# Antibody substitutions against a DUF1653 domain-containing protein

Target, a DUF1653 domain-containing protein: MKMVAPTHPRPGPYRHYKGGLYTVICVGRHSETEEWLVTYRSEAKGDYWVRPLEMWMEQVEGVPRFTPIDVP

Starting antibody Fv, numbered sequentially along its heavy (H:) and light (L:) chains: VH: QVQLVQSGAEVKKPGASVKVSCKASGYTFTGGSIHWVRQAPGQGLEWIGYIYPSNGKTYYNQKFKNRVTMTRDTSTSTAYMELSRLRSEDTAVYYCARYGPPSGEPIFGFGIWGQGTTLTVSS VL: DIQMTQSPSSLSASVGDRVTITCKASQSVTLYGVDLLNWYQQKPGKAPKLLIYAASTLQSGVPSRFSGSGSGTDFTLTISPVQAEDFATYYCQQIYGNPLTFGAGTKLELK

Folding the sequences together gives this model.
Amino acid sequence: MKMVAPTHPRPGPYRHYKGGLYTVICVGRHSETEEWLVTYRSEAKGDYWVRPLEMWMEQVEGVPRFTPIDVP
Amino acid sequence: QVQLVQSGAEVKKPGASVKVSCKASGYTFTGGSIHWVRQAPGQGLEWIGYIYPSNGKTYYNQKFKNRVTMTRDTSTSTAYMELSRLRSEDTAVYYCARYGPPSGEPIFGFGIWGQGTTLTVSS
Amino acid sequence: DIQMTQSPSSLSASVGDRVTITCKASQSVTLYGVDLLNWYQQKPGKAPKLLIYAASTLQSGVPSRFSGSGSGTDFTLTISPVQAEDFATYYCQQIYGNPLTFGAGTKLELK
Repeated sequence: MKMVAPTHPRPGPYRHYKGGLYTVICVGRHSETEEWLVTYRSEAKGDYWVRPLEMWMEQVEGVPRFTPIDVP
Repeated sequence: QVQLVQSGAEVKKPGASVKVSCKASGYTFTGGSIHWVRQAPGQGLEWIGYIYPSNGKTYYNQKFKNRVTMTRDTSTSTAYMELSRLRSEDTAVYYCARYGPPSGEPIFGFGIWGQGTTLTVSS
Repeated sequence: DIQMTQSPSSLSASVGDRVTITCKASQSVTLYGVDLLNWYQQKPGKAPKLLIYAASTLQSGVPSRFSGSGSGTDFTLTISPVQAEDFATYYCQQIYGNPLTFGAGTKLELK
């Protein structure tokens, strides 16, 4: 099993580096380009977004764009 | 077959500019980023930056900020890198590379590389 | 910027040997449990070739005599047994943070 698409990012809560809260729903492939995409929801607005996996995992100013929120 | 084919060798004088092309084939051009990497003679690999062809978004290594411009033409599936105000230290082979796989497996890396474009900057 | 320190800078080996090349990152390159560390092979006059990504995942078409190990900051590429076609320069690369950076390279030469 490949580690990236089936397992990361894991579904669940994340914090954007600017402070916003989001929930990852799934990671899928664009049917035409075959690029891996992360589907997530804005908790502030309730709308859904899709972002390339490469961009999801990117560092911005030395911090991850999205960081998992730890749960006890 | 997936490939990246680059433009031919260039000879330039200090102060000039160069524009290198990178034509993609065998995959959907807008699906993934194109990165540029250079290698001076006898030296290692140095990352210059990337362009994301679907929307033209770029990120440049700070070392090249203000001298590098990356563009693309989606109608010809071609990415471009322009380096201005050339100096002798810019003498290198310039590669384009695609982040990720052409299809199938998720790859966190540069799986497909162009053949390289040699730039010589001399007076 | 994340510095990638490779060692040794060069080494000599005979066909059949086991060789190891190390790569150390100046900070952890692990994100979501994935080590964002790659290994490339480069022969003179050719573009680099991806051997291993995510520290230990072998790229399709790469012989199983190549393997990668390590986590966090410390990584190793192992070639066992070395074959005649393996004489080349090897580079590690982190893709955890921009700017993306490569190690300085390790040249593997025939003894």

Every structure and outcome below is a computed view of the interface, with nothing measured at the bench.

## Trial 1: Y to R at position H:52, E to N at H:105, L to Y at L:31, Y to D at L:32

H:Y52 hydrogen-bonds to target E35 and lies against P52 and M55, while H:E105 grazes W36. In CDR-L1, L:L31 touches target M57 and P64. L:Y32 covers a patch including H8, Y14 and P68, and hydrogen-bonds to H8, W56 and the F66 backbone.

Predicted effect of these substitutions on target binding: favorable. The variant becomes the baseline.

The pose shifts. L:Y31 takes over the bonds to target W56 and F66, while L:D32 forms a salt bridge with R10 and hydrogen-bonds to H8, R10 and Y14. H:R52 touches target P52, and H:N105 meets V4. CDR-L1 plausibly gains by keeping a ring on the hydrophobic patch while adding polar contacts beside it, though no substitution is isolated.

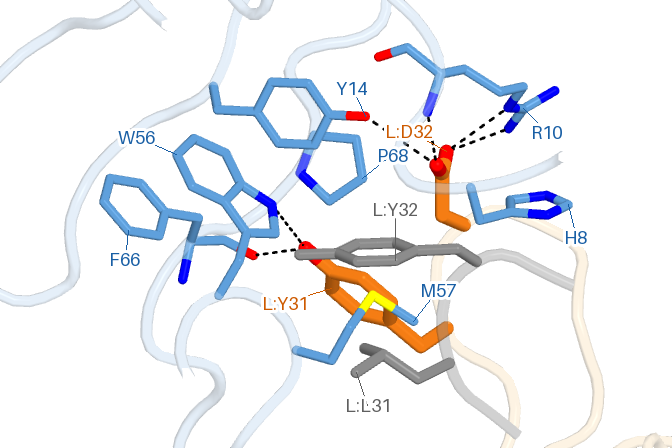
Y to D at L:32 and L to Y at L:31 (old side chains gray, new orange), with target H8, R10, Y14, W56 and F66 (blue). Dashes in these pictures mark polar contacts in a single prediction; the text counts only contacts that most of the models share.

## Trial 2: D to E at position L:32

L:D32, which pairs with target R10 and bonds to H8 and Y14, is lengthened by one carbon. The change seems to do nothing for predicted binding, so the baseline stays.

L:E32 keeps the hydrogen bonds and lies against target P9, R10 and Y14, but lacks the salt bridge. Either the added packing compensates or the hydrogen bonds matter more than the ion pair.

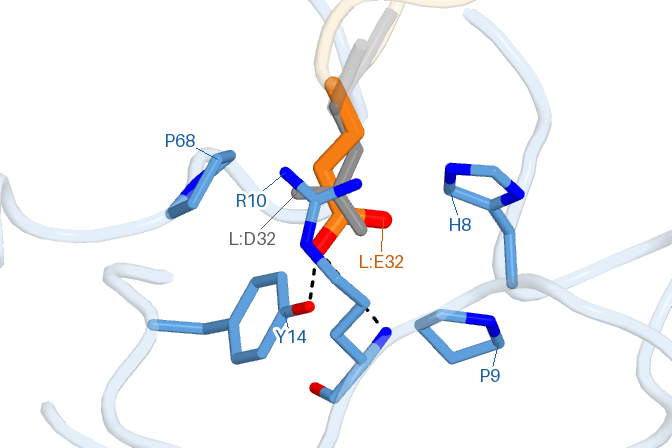
D to E at L:32, with target H8, P9, R10, Y14 and P68.

## Trial 3: P to T at position H:102, L to F at L:36

Neither H:P102 in CDR-H3 nor L:L36 in CDR-L1 touches the target consistently. With threonine and phenylalanine introduced, predicted affinity falls.

H:T102 grazes target M3 and L:F36 meets M57, but L:Y31 loses its bond to W56, and L:D32 loses bonds to R10 and Y14. A disturbed CDR-L1 may explain the loss, which cannot be assigned to either substitution.

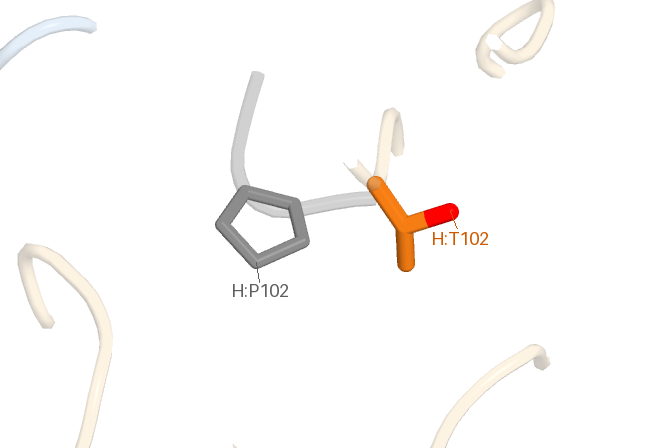
P to T at H:102, with the old binder laid onto the new pose and no target residue near enough to draw.

## Trial 4: G to Y at position H:31, S to A at H:103

H:G31 in CDR-H1 bonds backbone to backbone with target T33, and H:S103 brushes M1. Versus the baseline, this variant is predicted to be much the weaker binder.

No reliable pose emerges. A tyrosine may not fit where glycine brings the backbones together, although the alanine could contribute.

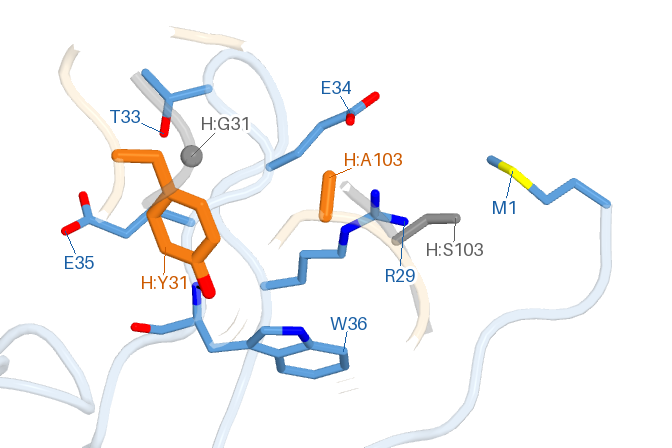
G to Y at H:31 and S to A at H:103, with target M1, T33, E34 and W36.

## Trial 5: T to L at position H:30, Y to H at H:99, D to E at L:32, Y to L at L:96

H:T30 bonds to the target T33 backbone, H:Y99 rests on E54, L:D32 pairs with R10, and L:Y96 lies against Q59. The variant's computed affinity decreases sharply.

Its placement is too uncertain to read contacts. Since L:E32 is tolerated alone, suspicion falls on the other substitutions or the combination.

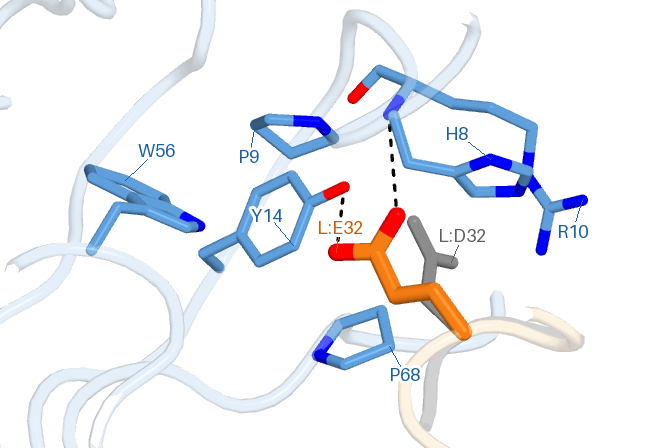
D to E at L:32, with target H8, R10, Y14 and W56.

## Trial 6: R to H at position H:52

H:R52 in CDR-H2 lies against target P52. Predicted effect of histidine on target binding: strongly unfavorable.

This substitution alone leaves the pose unresolved. Histidine may lack the reach of arginine or the original tyrosine, but the modest contact at stake does not explain so large a drop.

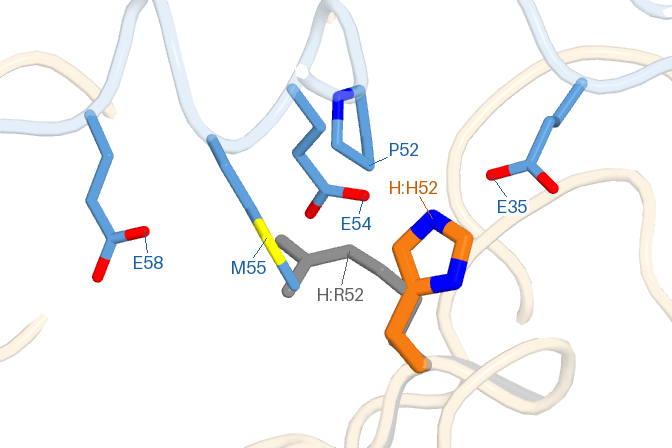
R to H at H:52, with target E35, P52, E54, M55 and E58.

## Trial 7: S to D at position H:103, Y to Q at L:31

H:S103 skims target M1. L:Y31 bonds to target W56 and F66 and sits against M57, P64, F66 and P68. The paired change seems to hurt predicted binding.

H:D103 makes fuller contact with target M1, but L:Q31 retains only M57 and P64. Glutamine probably cannot replace the ring's broad surface and the hydroxyl at its tip.

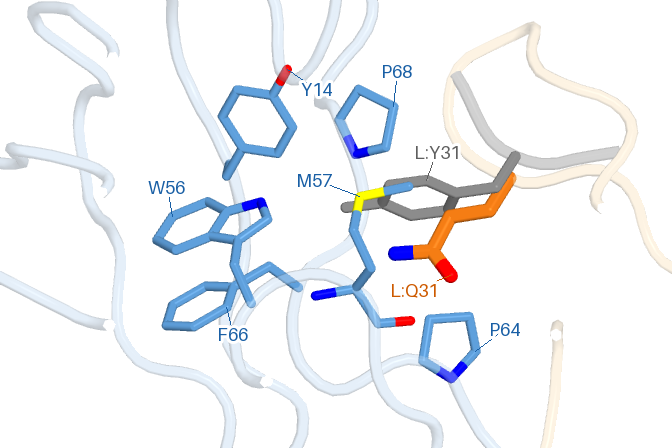
Y to Q at L:31, with target W56, M57, P64, F66 and P68.

## Trial 8: G to Y at position H:31, G to Q at L:33

H:G31 bonds to the target T33 backbone, and L:G33 just reaches R10. With both glycines replaced, modelled affinity falls steeply.

There is no dependable pose. Both variants carrying H:Y31 fare badly, suggesting crowding there, though it is not tested alone.

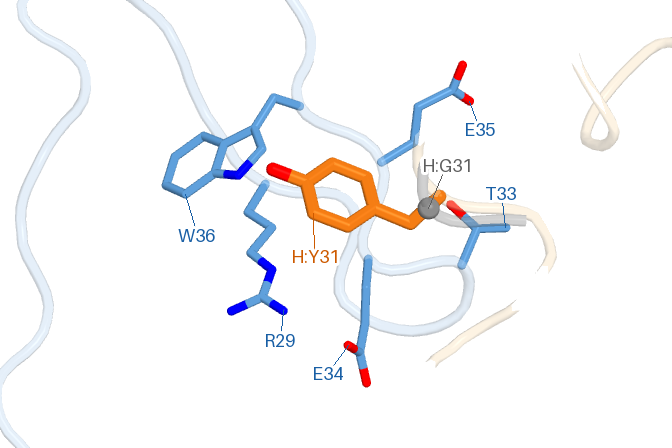
G to Y at H:31, laid onto the earlier design's pose, with target R29, T33, E34, E35 and W36.

## Trial 9: T to V at position H:30, P to T at H:102

H:T30 touches target T33 and bonds to its backbone, while H:P102 has no stable partner. Versus the baseline, this variant is expected to be the weaker binder.

H:V30 keeps the contact but not the bond, and H:T102 grazes target M3. The bonds from H:S54 to target E35 and from L:Y31 to W56 also disappear. Valine resembles threonine without the hydroxyl, so that group may help seat the heavy chain, though H:T102 confounds the comparison.

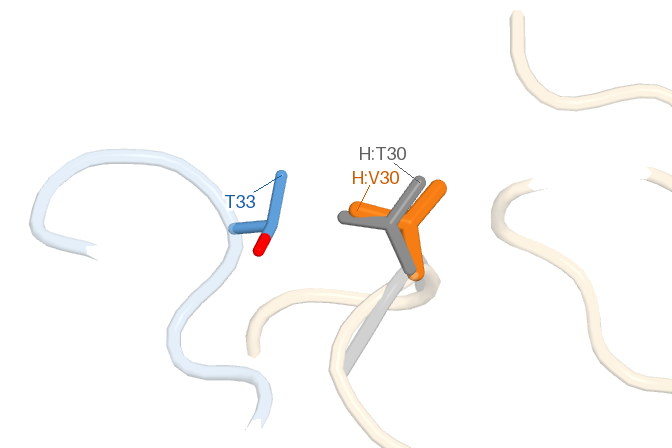
T to V at H:30, with target T33.

## Trial 10: D to F at position L:32

L:D32 ties CDR-L1 to target H8, R10 and Y14. The phenylalanine variant's predicted affinity decreases.

L:F32 lies instead on target P64, T67 and P68, and L:Y31 loses its bond to W56. Nonpolar contact apparently does not repay the lost polar network.

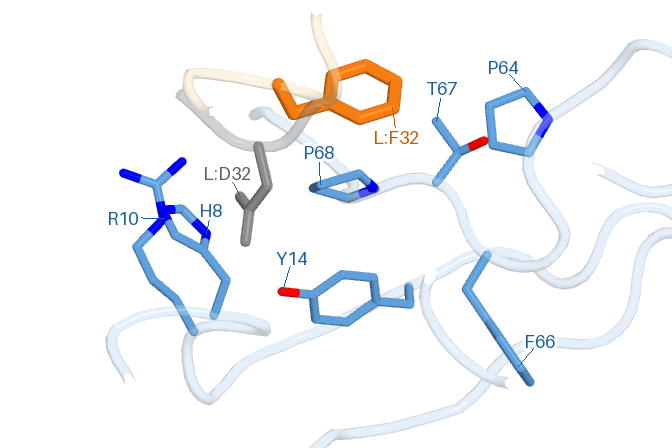
D to F at L:32, with target H8, R10, Y14, P64, T67 and P68.

## Trial 11: G to I at position H:104, D to Y at L:32

The H:G104 backbone bonds to target W36, and L:D32 engages H8, R10 and Y14. Predicted effect of this pair on target binding: unfavorable.

H:I104 only brushes the target's N-terminus and W36, while L:Y32 rests on T67 and P68 without recovering its starting bonds. With tyrosine already at L:31, a neighboring ring seems to suit the site poorly.

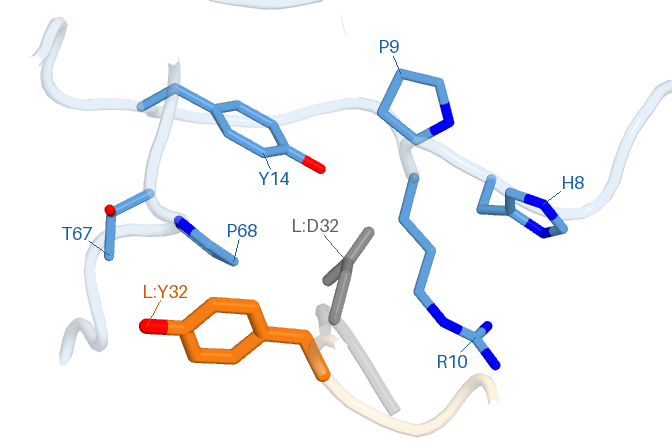
D to Y at L:32, with target H8, R10, Y14, T67 and P68.

## Trial 12: T to N at position H:30, Y to L at L:96

H:T30 bonds to target T33, and L:Y96 in CDR-L3 leans on Q59. The change to asparagine and leucine seems to hurt computed binding.

The pose is uncertain, so contacts cannot show whether the lost hydroxyl or the lost ring matters more.

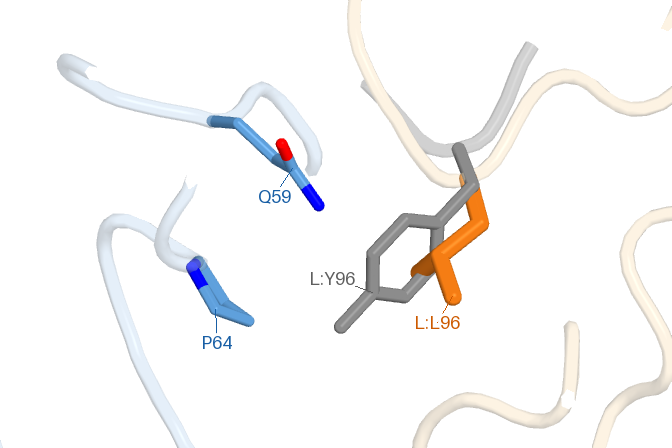
Y to L at L:96, with target Q59 and P64.

## Trial 13: P to T at position H:102, I to N at L:95

Neither H:P102 nor L:I95 in CDR-L3 has a lasting target contact. With threonine and asparagine introduced, predicted affinity rises, and both join the baseline.

H:T102 grazes target V4, and L:N95 still has no steady partner. Elsewhere, H:P101 gains target M1 and H:I107 gains E54 and M57, as H:Y99 leaves E54. The benefit probably comes indirectly, through a resettled CDR-H3. H:T102 also appears in two losing variants, so its value may depend on its company.

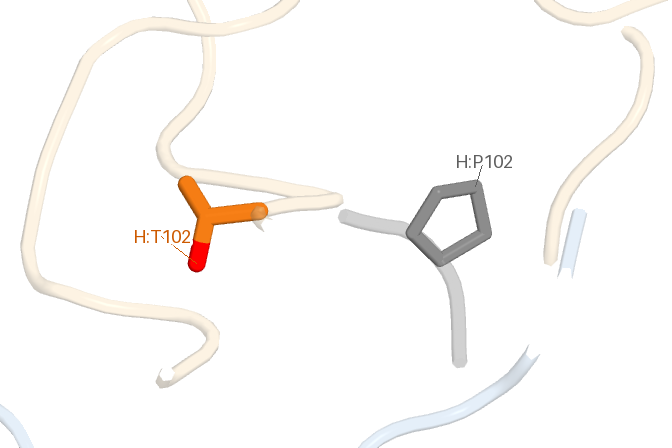
P to T at H:102, with the old binder laid onto the new pose and no target residue within drawing range.

## Trial 14: P to F at position H:101

H:P101 in CDR-H3 touches target M1. Versus the baseline, the phenylalanine variant is predicted to be the weaker binder.

H:F101 reaches target P6 and W36, and H:F108 gains L53 and M57. However, H:N105 loses target P6, H:I107 loses L53 and H:R52 loses P52. The ring may displace its neighbors, or the loop may need proline's rigidity.

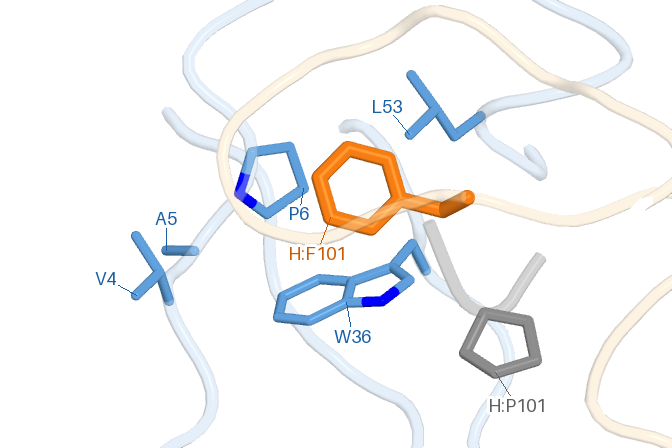
P to F at H:101, with the old binder laid onto the new pose, beside target V4, P6, W36 and L53.

## Trial 15: S to R at position H:54, G to V at H:104, F to L at H:108, Y to Q at L:31

H:S54 bonds to target E35, H:G104 skims V4 through T7, H:F108 touches H8, and L:Y31 occupies the patch around W56 and F66. The variant's modelled affinity decreases greatly.

No trustworthy pose remains. L:Q31 and a branched residue at H:104 both echo earlier losses, but the causes cannot be separated.

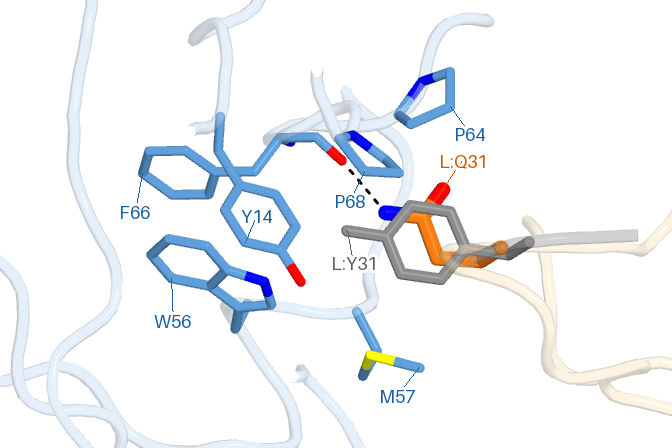
Y to Q at L:31, with target Y14, W56, M57, P64, F66 and P68.

## Trial 16: I to T at position H:107, D to T at L:32

H:I107 lies on the target helix at L53, E54 and M57, and L:D32 holds H8, R10 and Y14. Predicted effect of the two threonines on target binding: strongly unfavorable.

H:T107 has no persistent contact, L:T32 keeps only target P68, and CDR-H3 loses contacts with M1, P6 and W36. Weakening a hydrophobic anchor and a polar one together likely explains the size of the drop.

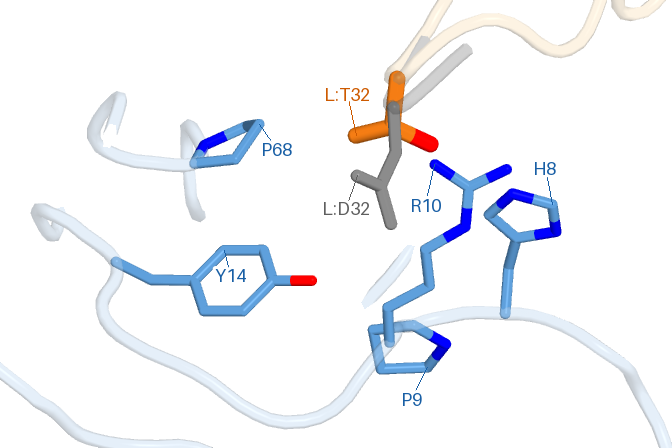
D to T at L:32, with target H8, P9, R10, Y14 and P68.

## Trial 17: I to L at position H:107, L to F at L:36

H:I107 rests on target L53, E54 and M57, while L:L36 makes no regular contact. The change seems to help predicted binding, and both substitutions enter the baseline.

H:L107 spans target P6, T7, H8 and M57, and L:F36 brushes M57. H:N105 and H:P106 pick up target L53, and H:T102 gains W36. Leucine's different branching may let the loop fit better, though a contribution from L:F36 cannot be excluded.

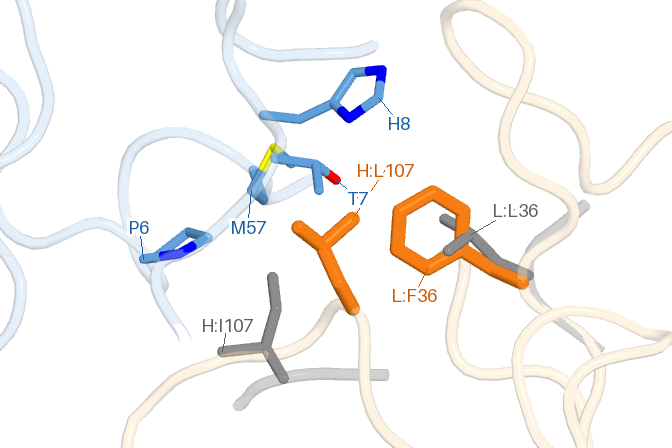
I to L at H:107 and L to F at L:36, with the old binder laid onto the new pose, beside target P6, T7, H8 and M57.

## Trial 18: F to L at position H:108

H:F108 now sits against target V4. With leucine introduced, predicted affinity rises, and the variant becomes the baseline.

H:L108 keeps that contact and H:P101 joins it. H:T102 and H:N105 gain hydrogen bonds to the target V4 backbone, although H:N105 leaves L53. The smaller hydrophobic side chain probably lets CDR-H3 close around the target's N-terminal segment.

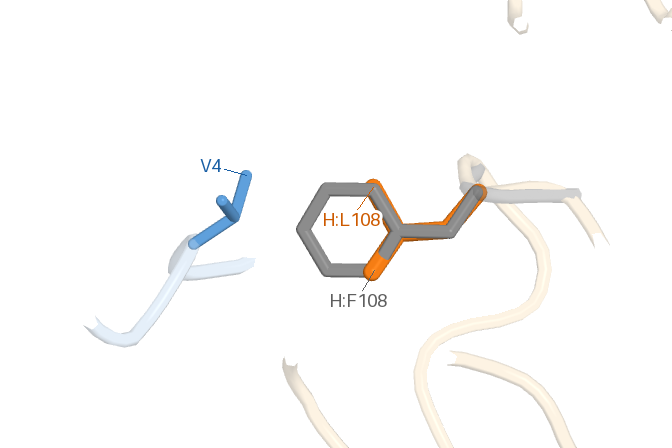
F to L at H:108, with target V4.

## The resulting design

The trial 18 variant is the best overall, with far better predicted binding than the start. It carries H:R52, H:T102, H:N105, H:L107, H:L108, L:Y31, L:D32, L:F36 and L:N95.

Its sequence: VH: QVQLVQSGAEVKKPGASVKVSCKASGYTFTGGSIHWVRQAPGQGLEWIGYIRPSNGKTYYNQKFKNRVTMTRDTSTSTAYMELSRLRSEDTAVYYCARYGPTSGNPLLGFGIWGQGTTLTVSS VL: DIQMTQSPSSLSASVGDRVTITCKASQSVTYDGVDFLNWYQQKPGKAPKLLIYAASTLQSGVPSRFSGSGSGTDFTLTISPVQAEDFATYYCQQNYGNPLTFGAGTKLELK

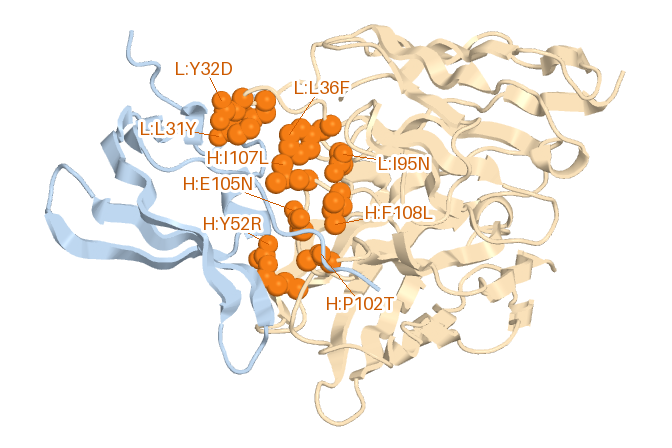
The final complex, target pale blue and binder pale orange, with side chains that differ from the start as orange spheres.

## What this target wants from a binder

In CDR-L1, the predictions favor tyrosine at L:31, against target M57, P64, F66 and P68. Beside it they favor an acidic hydrogen-bonding residue at L:32, either D or E, facing target H8 and R10.

In CDR-H3, they favor nonpolar side chains of moderate size: H:P101 and H:L108 on target V4, H:P106 on the helix at L53, E54 and M57, and H:L107 between the N-terminal segment and M57. The small polar H:T102 and H:N105 bond to the target V4 backbone.

Along target T33 to E35, the preferred design keeps small hydrogen-bonding residues: H:T28, H:T30, H:G31 and H:S54. H:S33 and H:Y50 bond to target E54 and E58, but are never varied.

The predictions argue directly against histidine at H:52 and phenylalanine at L:32 or H:101. With less certainty, because the substitutions come in groups, they disfavor bulk at H:31 or H:104, replacing H:T30 or L:Y96, glutamine at L:31 and threonine at H:107. A new contact tends not to pay when it costs the surrounding loop its existing ones.